The target is the bacterial crossover junction endodeoxyribonuclease RuvC.

Target sequence: MIILGIDPGTARMGYGVIKEGKGSKLTLIESDVLVTHPDLTPENRLKFLFNNLNSIIKKHKPDVMVIERLFFNTNAKTAIAVGQARGICMLAAANRKVKVCDYTALEAKLVLTGYGRSDKKAMQEAVKNVFHLNSQVKSDDANDAVAMALCYVKKNGIGKLKAGESLKRKKSKRKDKPSETPSKKK

Starting minibinder sequence: EITDEELRKIMEEEIRKILREGGFTEKEIDEIMEKIKKYSDGELAHLLSLSAPEIAYAVKHNLSQ

This is the structural model for those sequences.
Amino acid sequence: MIILGIDPGTARMGYGVIKEGKGSKLTLIESDVLVTHPDLTPENRLKFLFNNLNSIIKKHKPDVMVIERLFFNTNAKTAIAVGQARGICMLAAANRKVKVCDYTALEAKLVLTGYGRSDKKAMQEAVKNVFHLNSQVKSDDANDAVAMALCYVKKNGIGKLKAGESLKRKKSKRKDKPSETPSKKK
Amino acid sequence: EITDEELRKIMEEEIRKILREGGFTEKEIDEIMEKIKKYSDGELAHLLSLSAPEIAYAVKHNLSQ
């Protein structure tokens, strides 16, 4: 299963492509940030984002796009820009019949670290640990996008528990790496 | 690479689809599309992030960005 995570914005839009493979193995396929040139008109920024998202979707053929949902307390100007960027993401997904899900940053933090007020450093470390990366994802935007994709896998990853098993009490010894899980003390 | 006209057309088509899947009649959809005919591409993009009833509410109350 291939998951495309998005951290929406008109000036900077983070994306992350991850794969959940056999045995719940997680692979970071690609992550980056789309940066629109400051001289572009608002309309041309939206067109740039659409073209690039369309190319990313065509290249990776994700089964789902996971977009960060805006928290209500964002100032009005930022909320408008994020809404427009989200709309372009949804258009690109619909144009290629990709399912869309969304989560708040709070949800991703709780899922990945067990602690809803985790800072950027904690989120970067969680992503790094899940994928066994040698270094953190360089852009905060890209890391947040990868975190959205991971949030989907963690909430729906019982599909790995369903690798022909029963879900409950038994063999859940996923040997591999339990992954992130925040230490208990957060 | 998509042109400005193509992008606008795809946005409008997707808004119609959202409204239709949300249970709006073609007459209601046509009325909504006529009202948003003068909206900017950014305003249409924002509507694309909304559910069908939210789009109808926003257009009825002229809640643009």

All structures and outcomes described here are computed predictions, not measurements.

## Design 1: Positions 14, 37 and 45

With Glu14→Arg/Lys37→Ser/Ala45→Asp, predicted binding is far weaker than for the starting design, which remains the current lead. In that lead, Glu14 in binder helix 1 lies against target Leu91 and Ala94, Lys37 in helix 2 has no consistent partner, and Ala45 in helix 3 rests on target Gln84 and Ile88. The variant cannot be placed reliably. A charge beside Ile88 is a plausible cause, but the three effects cannot be separated here.

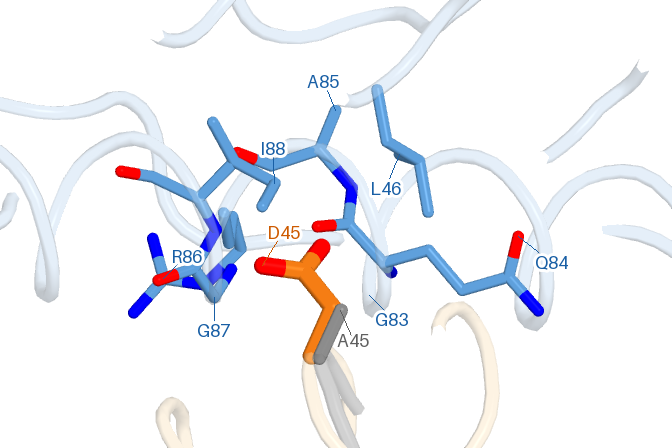
Ala45→Asp overlaid on the lead's pose, with the old side chain gray, the new one orange and target residues, including Gln84 and Ile88, blue. Dashes in these pictures mark polar contacts in a single prediction; some don't hold up in repeat predictions, and the text doesn't count them.

## Design 2: Position 45

Ala45→Asn makes the modelled interaction much weaker. Alanine's methyl group fits against the target helix at Gln84 and Ile88, whereas asparagine yields no dependable complex. The site probably has little room for a larger, polar group, even a neutral one.

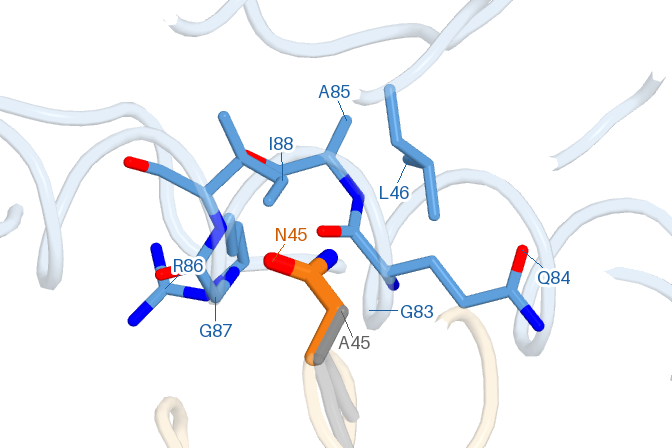
Ala45→Asn superimposed on the lead's pose, near target Gln84, Gly87 and Ile88.

## Design 3: Position 48

Leu48→Ala is computed to be highly unfavorable. From helix 3, leucine covers target Gly87 and Leu91, and without it the binder has no settled position. Glycine leaves a hollow on a helix surface, which alanine is probably too short to fill.

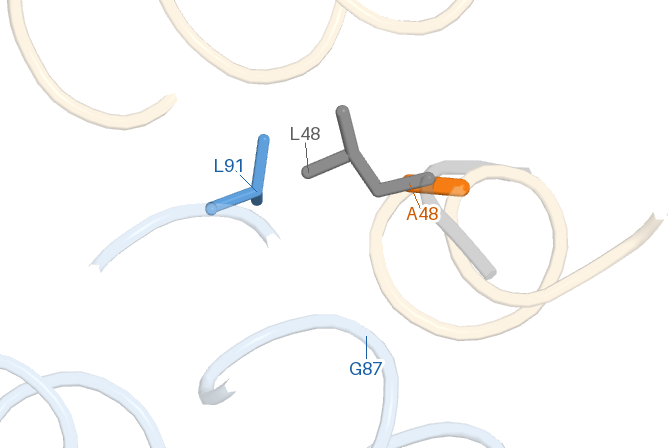
Leu48→Ala opposite target Gly87 and Leu91.

## Design 4: Positions 4, 46 and 48

The predicted effect of Asp4→Thr/His46→Glu/Leu48→Asp is strongly negative. In the current lead, Asp4 in helix 1 forms a salt bridge with target Lys47, His46 meets target Gly83, and Leu48 covers target Gly87 and Leu91. No reliable complex emerges for the variant. Removing the charge pair and bringing acids to a nonpolar surface could both contribute.

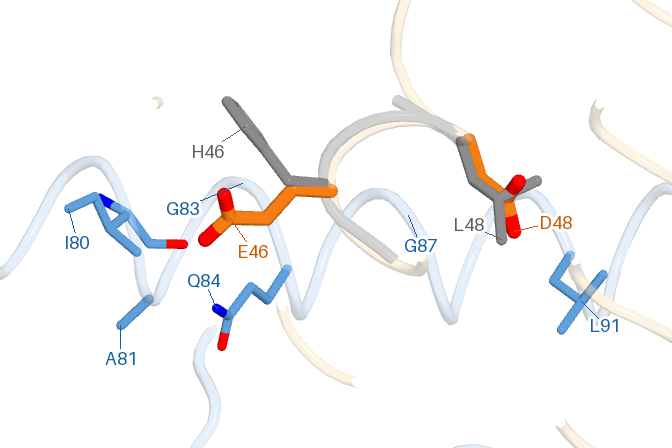
His46→Glu/Leu48→Asp overlaid on the lead's pose, with target Gly83, Gly87 and Leu91.

## Design 5: Position 45

Ala45→Asp alone leaves the design far less likely to bind, by the model. Alanine's fit against target Gln84 and Ile88 gives way to an uncertain placement, as with asparagine, suggesting crowding or the cost of burying a polar group. This replacement could account for design 1, although the other two made there are not shown to be harmless.

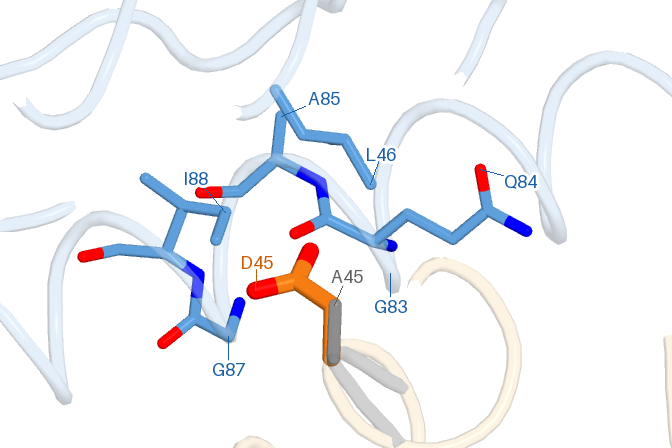
Ala45→Asp placed on the lead's pose, beside target Gln84, Gly87 and Ile88.

## Design 6: Position 10

With Ile10→Met, predicted binding is stronger, and this design becomes the current lead. Isoleucine at this helix 1 position touches only target Leu91. Methionine keeps that contact and also reaches target Phe50 and Asn95. Its longer, flexible chain seems well suited to spanning the two target helices while keeping the patch hydrophobic.

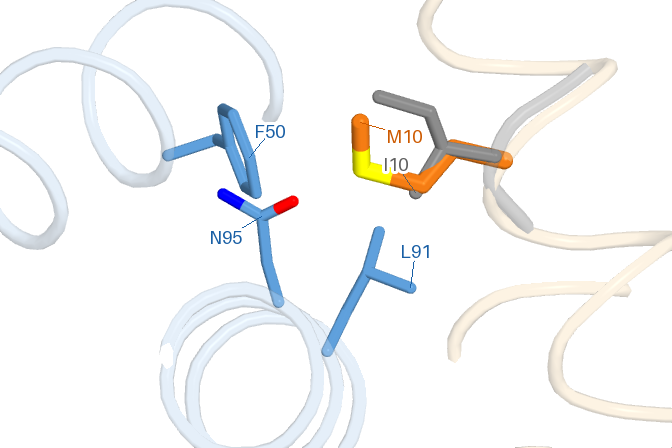
Ile10→Met with target Phe50, Leu91 and Asn95.

## Design 7: Position 11

The modelled interaction gets much weaker with Met11→Tyr. Binder Met11 only grazes target Ile88 and Leu91, yet the variant has no well-defined binding position. Such light contacts do not explain the size of the loss. A rigid ring may crowd the interface or disturb the binder's own packing.

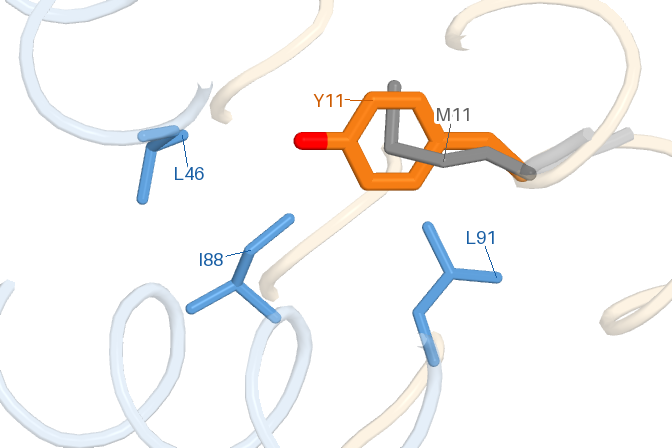
Met11→Tyr near target Leu46, Ile88 and Leu91.

## Design 8: Position 49

Ser49→Tyr has a large negative predicted effect. The small serine in helix 3 sits against target Arg86, and with tyrosine the model cannot settle on a complex. Aromatic rings can stack well on arginine, but the helices here may be too close to admit one.

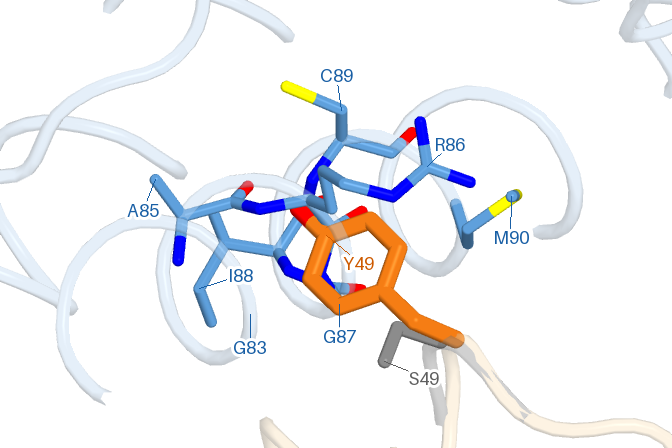
Ser49→Tyr superimposed on the lead's pose, near target Arg86, Gly87 and Met90.

## Design 9: Position 41

Asp41→Lys is computed to be unfavorable. Both side chains contact target Glu43 from helix 3. Charge alone would favor lysine beside that acid, but no salt bridge appears, and the unchanged contact leaves the result unexplained.

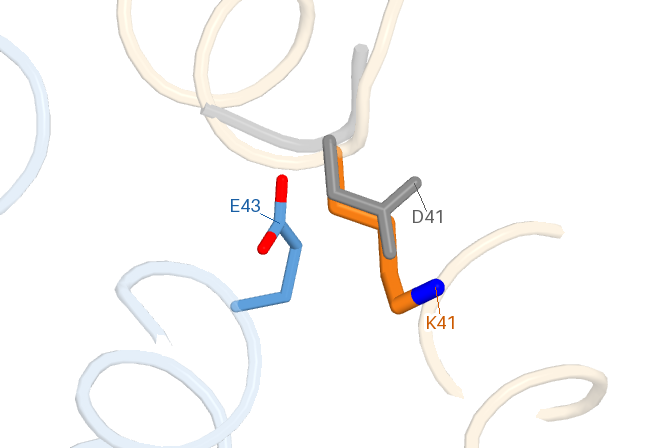
Asp41→Lys beside target Glu43.

## Design 10: Position 64

Ser64→Pro makes the design more likely to bind, by the model, and joins Met10 in the current lead. Neither residue has a lasting target contact from this C-terminal loop. At the other end of the chain, binder Glu1 gains a hydrogen bond to target Asn51. Proline may stiffen the tail, but its connection to that bond is unclear.

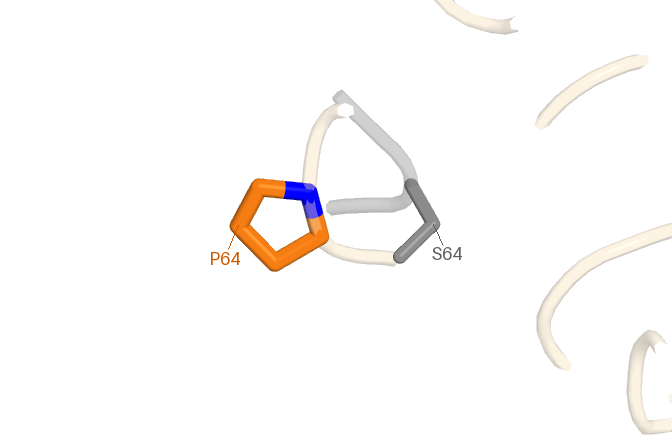
Ser64→Pro, with no target residue near enough to show.

## Design 11: Positions 2, 4 and 48

The modelled interaction gets stronger with Ile2→Val/Asp4→Asn/Leu48→Ile, and all three pass into the current lead. In the N-terminal loop, Val2 keeps the contact with target Phe50 and the backbone hydrogen bond to Asn51, but no longer reaches Lys47. Asn4 trades the salt bridge for packing against target Lys47 and a hydrogen bond to Asn44. Ile48 covers target Gly87 and Leu91 as leucine does, and binder Glu1 now rests against target Asn51. These modest changes in shape and polarity may refine the fit, though none can be credited alone.

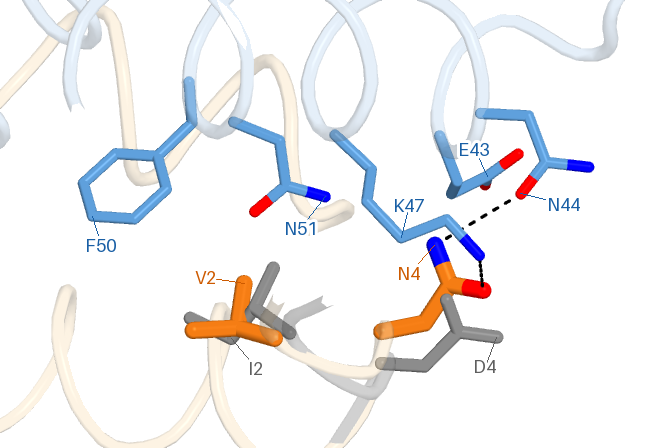
Ile2→Val/Asp4→Asn with target Asn44, Lys47, Phe50 and Asn51.

## Design 12: Positions 41, 43 and 49

For Asp41→Gln/Glu43→Met/Ser49→Glu, all in helix 3, predicted binding is far weaker. Position 41 loses target Glu43, binder position 43 loses its faint touch on target Gln84, and position 49 leaves target Arg86 to brush Asn73. The binder shifts, pulling His46 away from target Ile80, Gly83 and Gln84. Glutamate thus fails to pair with the arginine, and the combination appears to unseat the helix.

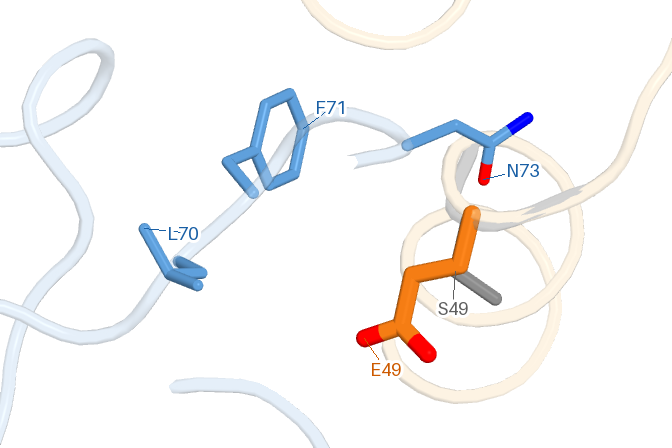
Ser49→Glu with the previous binder overlaid on the new pose, near target Leu70, Phe71 and Asn73.

## Design 13: Position 43

The predicted effect of Glu43→Lys in the binder is negative. Either residue only skims target Gln84, but binder His46 loses its contact with target Ile80. Reversing the charge may subtly alter how helix 3 sits, which would make the cost indirect.

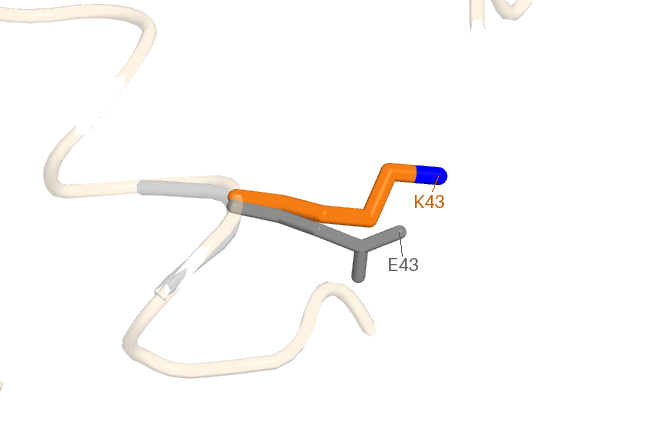
Binder Glu43→Lys, with no target residue close enough to draw.

## Design 14: Positions 42, 43 and 45

Gly42→Ser/Glu43→Asp/Ala45→Asp is computed to be very unfavorable. All three binder positions adjoin target Gln84 in the current lead: Gly42 hydrogen-bonds to it through the backbone, Glu43 grazes it, and Ala45 lies against it and Ile88. The variant has no trustworthy placement. Given design 5, Asp45 could be enough to explain this, so little can be concluded about the other replacements.

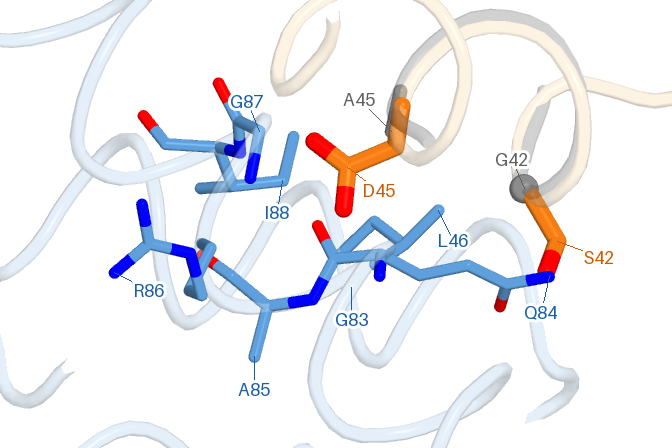
Gly42→Ser/Ala45→Asp overlaid on the lead's pose, near target Gln84 and Ile88.

## Design 15: Position 7

Leu7→Phe leaves predicted binding about the same, and the current lead keeps leucine. In helix 1, leucine contacts target Lys47 and Phe50. The ring keeps these and adds Leu46, Ile88 and Leu91, while binder Val2 picks up target Lys47. However, binder Asn4 loses target Asn44 and Lys47, and Met10 loses target Leu91. The larger residue appears to gain its contacts at its neighbors' expense.

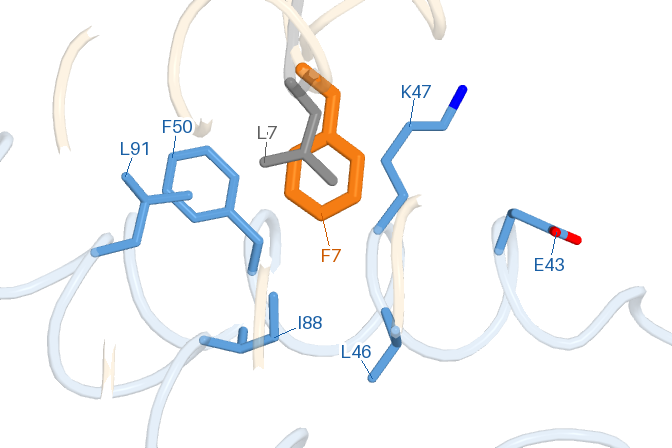
Leu7→Phe among target Leu46, Lys47, Phe50, Ile88 and Leu91.

## Design 16: Position 45

By the model, Ala45→His makes binding much less likely. Where alanine tucks against target Gln84 and Ile88, histidine gives no convincing complex. An amide, an acid and now a ring all fare poorly here. Each is larger and more polar than alanine, so either property could be responsible.

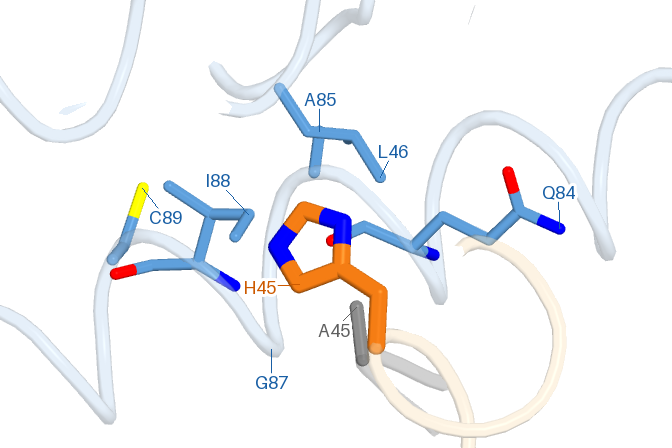
Ala45→His placed on the lead's pose, beside target Leu46, Gln84 and Ile88.

## Design 17: Positions 10, 42 and 48

With Met10→His/Gly42→Ser/Ile48→Arg, the modelled interaction weakens sharply. The current lead uses Met10 to span target Phe50, Leu91 and Asn95, Gly42 to bond with target Gln84, and Ile48 to cover target Gly87 and Leu91. The variant's position is unresolved. Surrounding Leu91 with polar or charged groups is a plausible cause, though serine may also contribute.

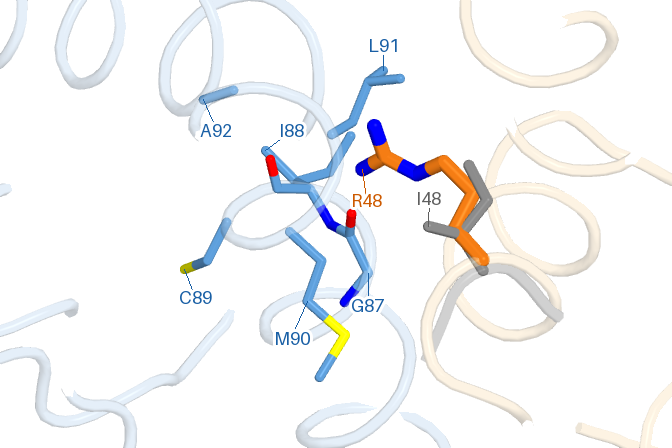
Ile48→Arg superimposed on the lead's pose, with target Gly87, Met90 and Leu91.

## Design 18: Positions 46, 48 and 49

His46→Tyr/Ile48→Gln/Ser49→Thr has a strongly negative predicted effect. In the current lead these residues follow one target helix, with His46 on Ile80, Gly83 and Gln84, Ile48 on Gly87 and Leu91, and Ser49 on Arg86. The model finds no reliable arrangement for the variant. Added bulk at 46 and 49 or polarity at 48 could each spoil this close fit.

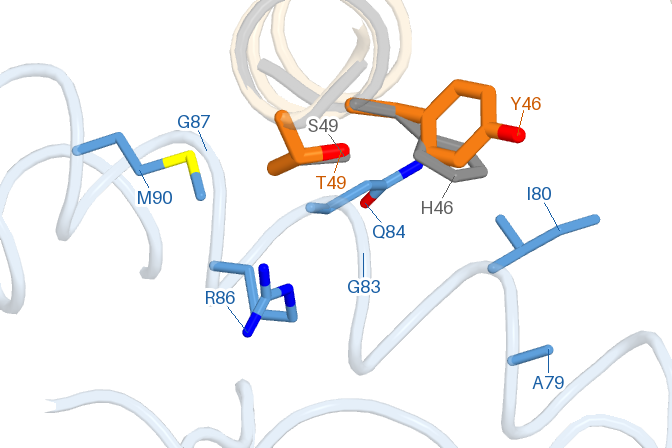
His46→Tyr/Ser49→Thr overlaid on the lead's pose, near target Ile80, Gly83, Gln84 and Arg86.

## The final design

Design 11 is the best overall, with far stronger predicted binding than the start and a confidently modelled interface. It carries Ile2→Val/Asp4→Asn/Ile10→Met/Leu48→Ile/Ser64→Pro.

Final sequence: EVTNEELRKMMEEEIRKILREGGFTEKEIDEIMEKIKKYSDGELAHLISLSAPEIAYAVKHNLPQ

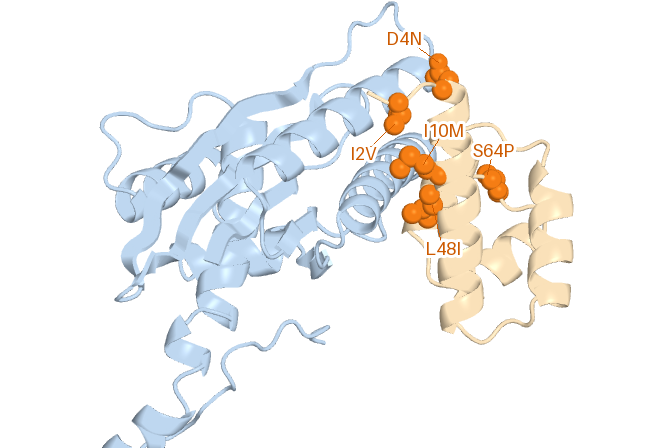
The whole final complex, with the target pale blue, the binder pale orange and side chains that differ from the start as orange spheres.

## What RuvC wants from a binder

The predictions favor a binder whose helix 3 lies close along the target from Ile80 to Leu91. That means a small alanine at 45 and a branched hydrophobic residue, leucine or isoleucine, at 48. Around them, the favored design keeps Gly42 for its backbone bond to target Gln84, His46 over target Gly83, and a small serine at 49 against target Arg86.

In helix 1, the model prefers a long, flexible methionine at 10, reaching target Phe50, Leu91 and Asn95, and accepts leucine or phenylalanine at 7. Val2 and Asn4 supply hydrogen bonds to target Asn51 and Asn44, though their benefit is seen only together with Ile48. Proline at 64 is favored without a steady target contact.

The predictions argue against larger polar residues at 45, alanine at 48, tyrosine at 11 or 49, and lysine at binder positions 41 or 43. Polar or charged residues at 48 also look unfavorable, although they appear only alongside other replacements.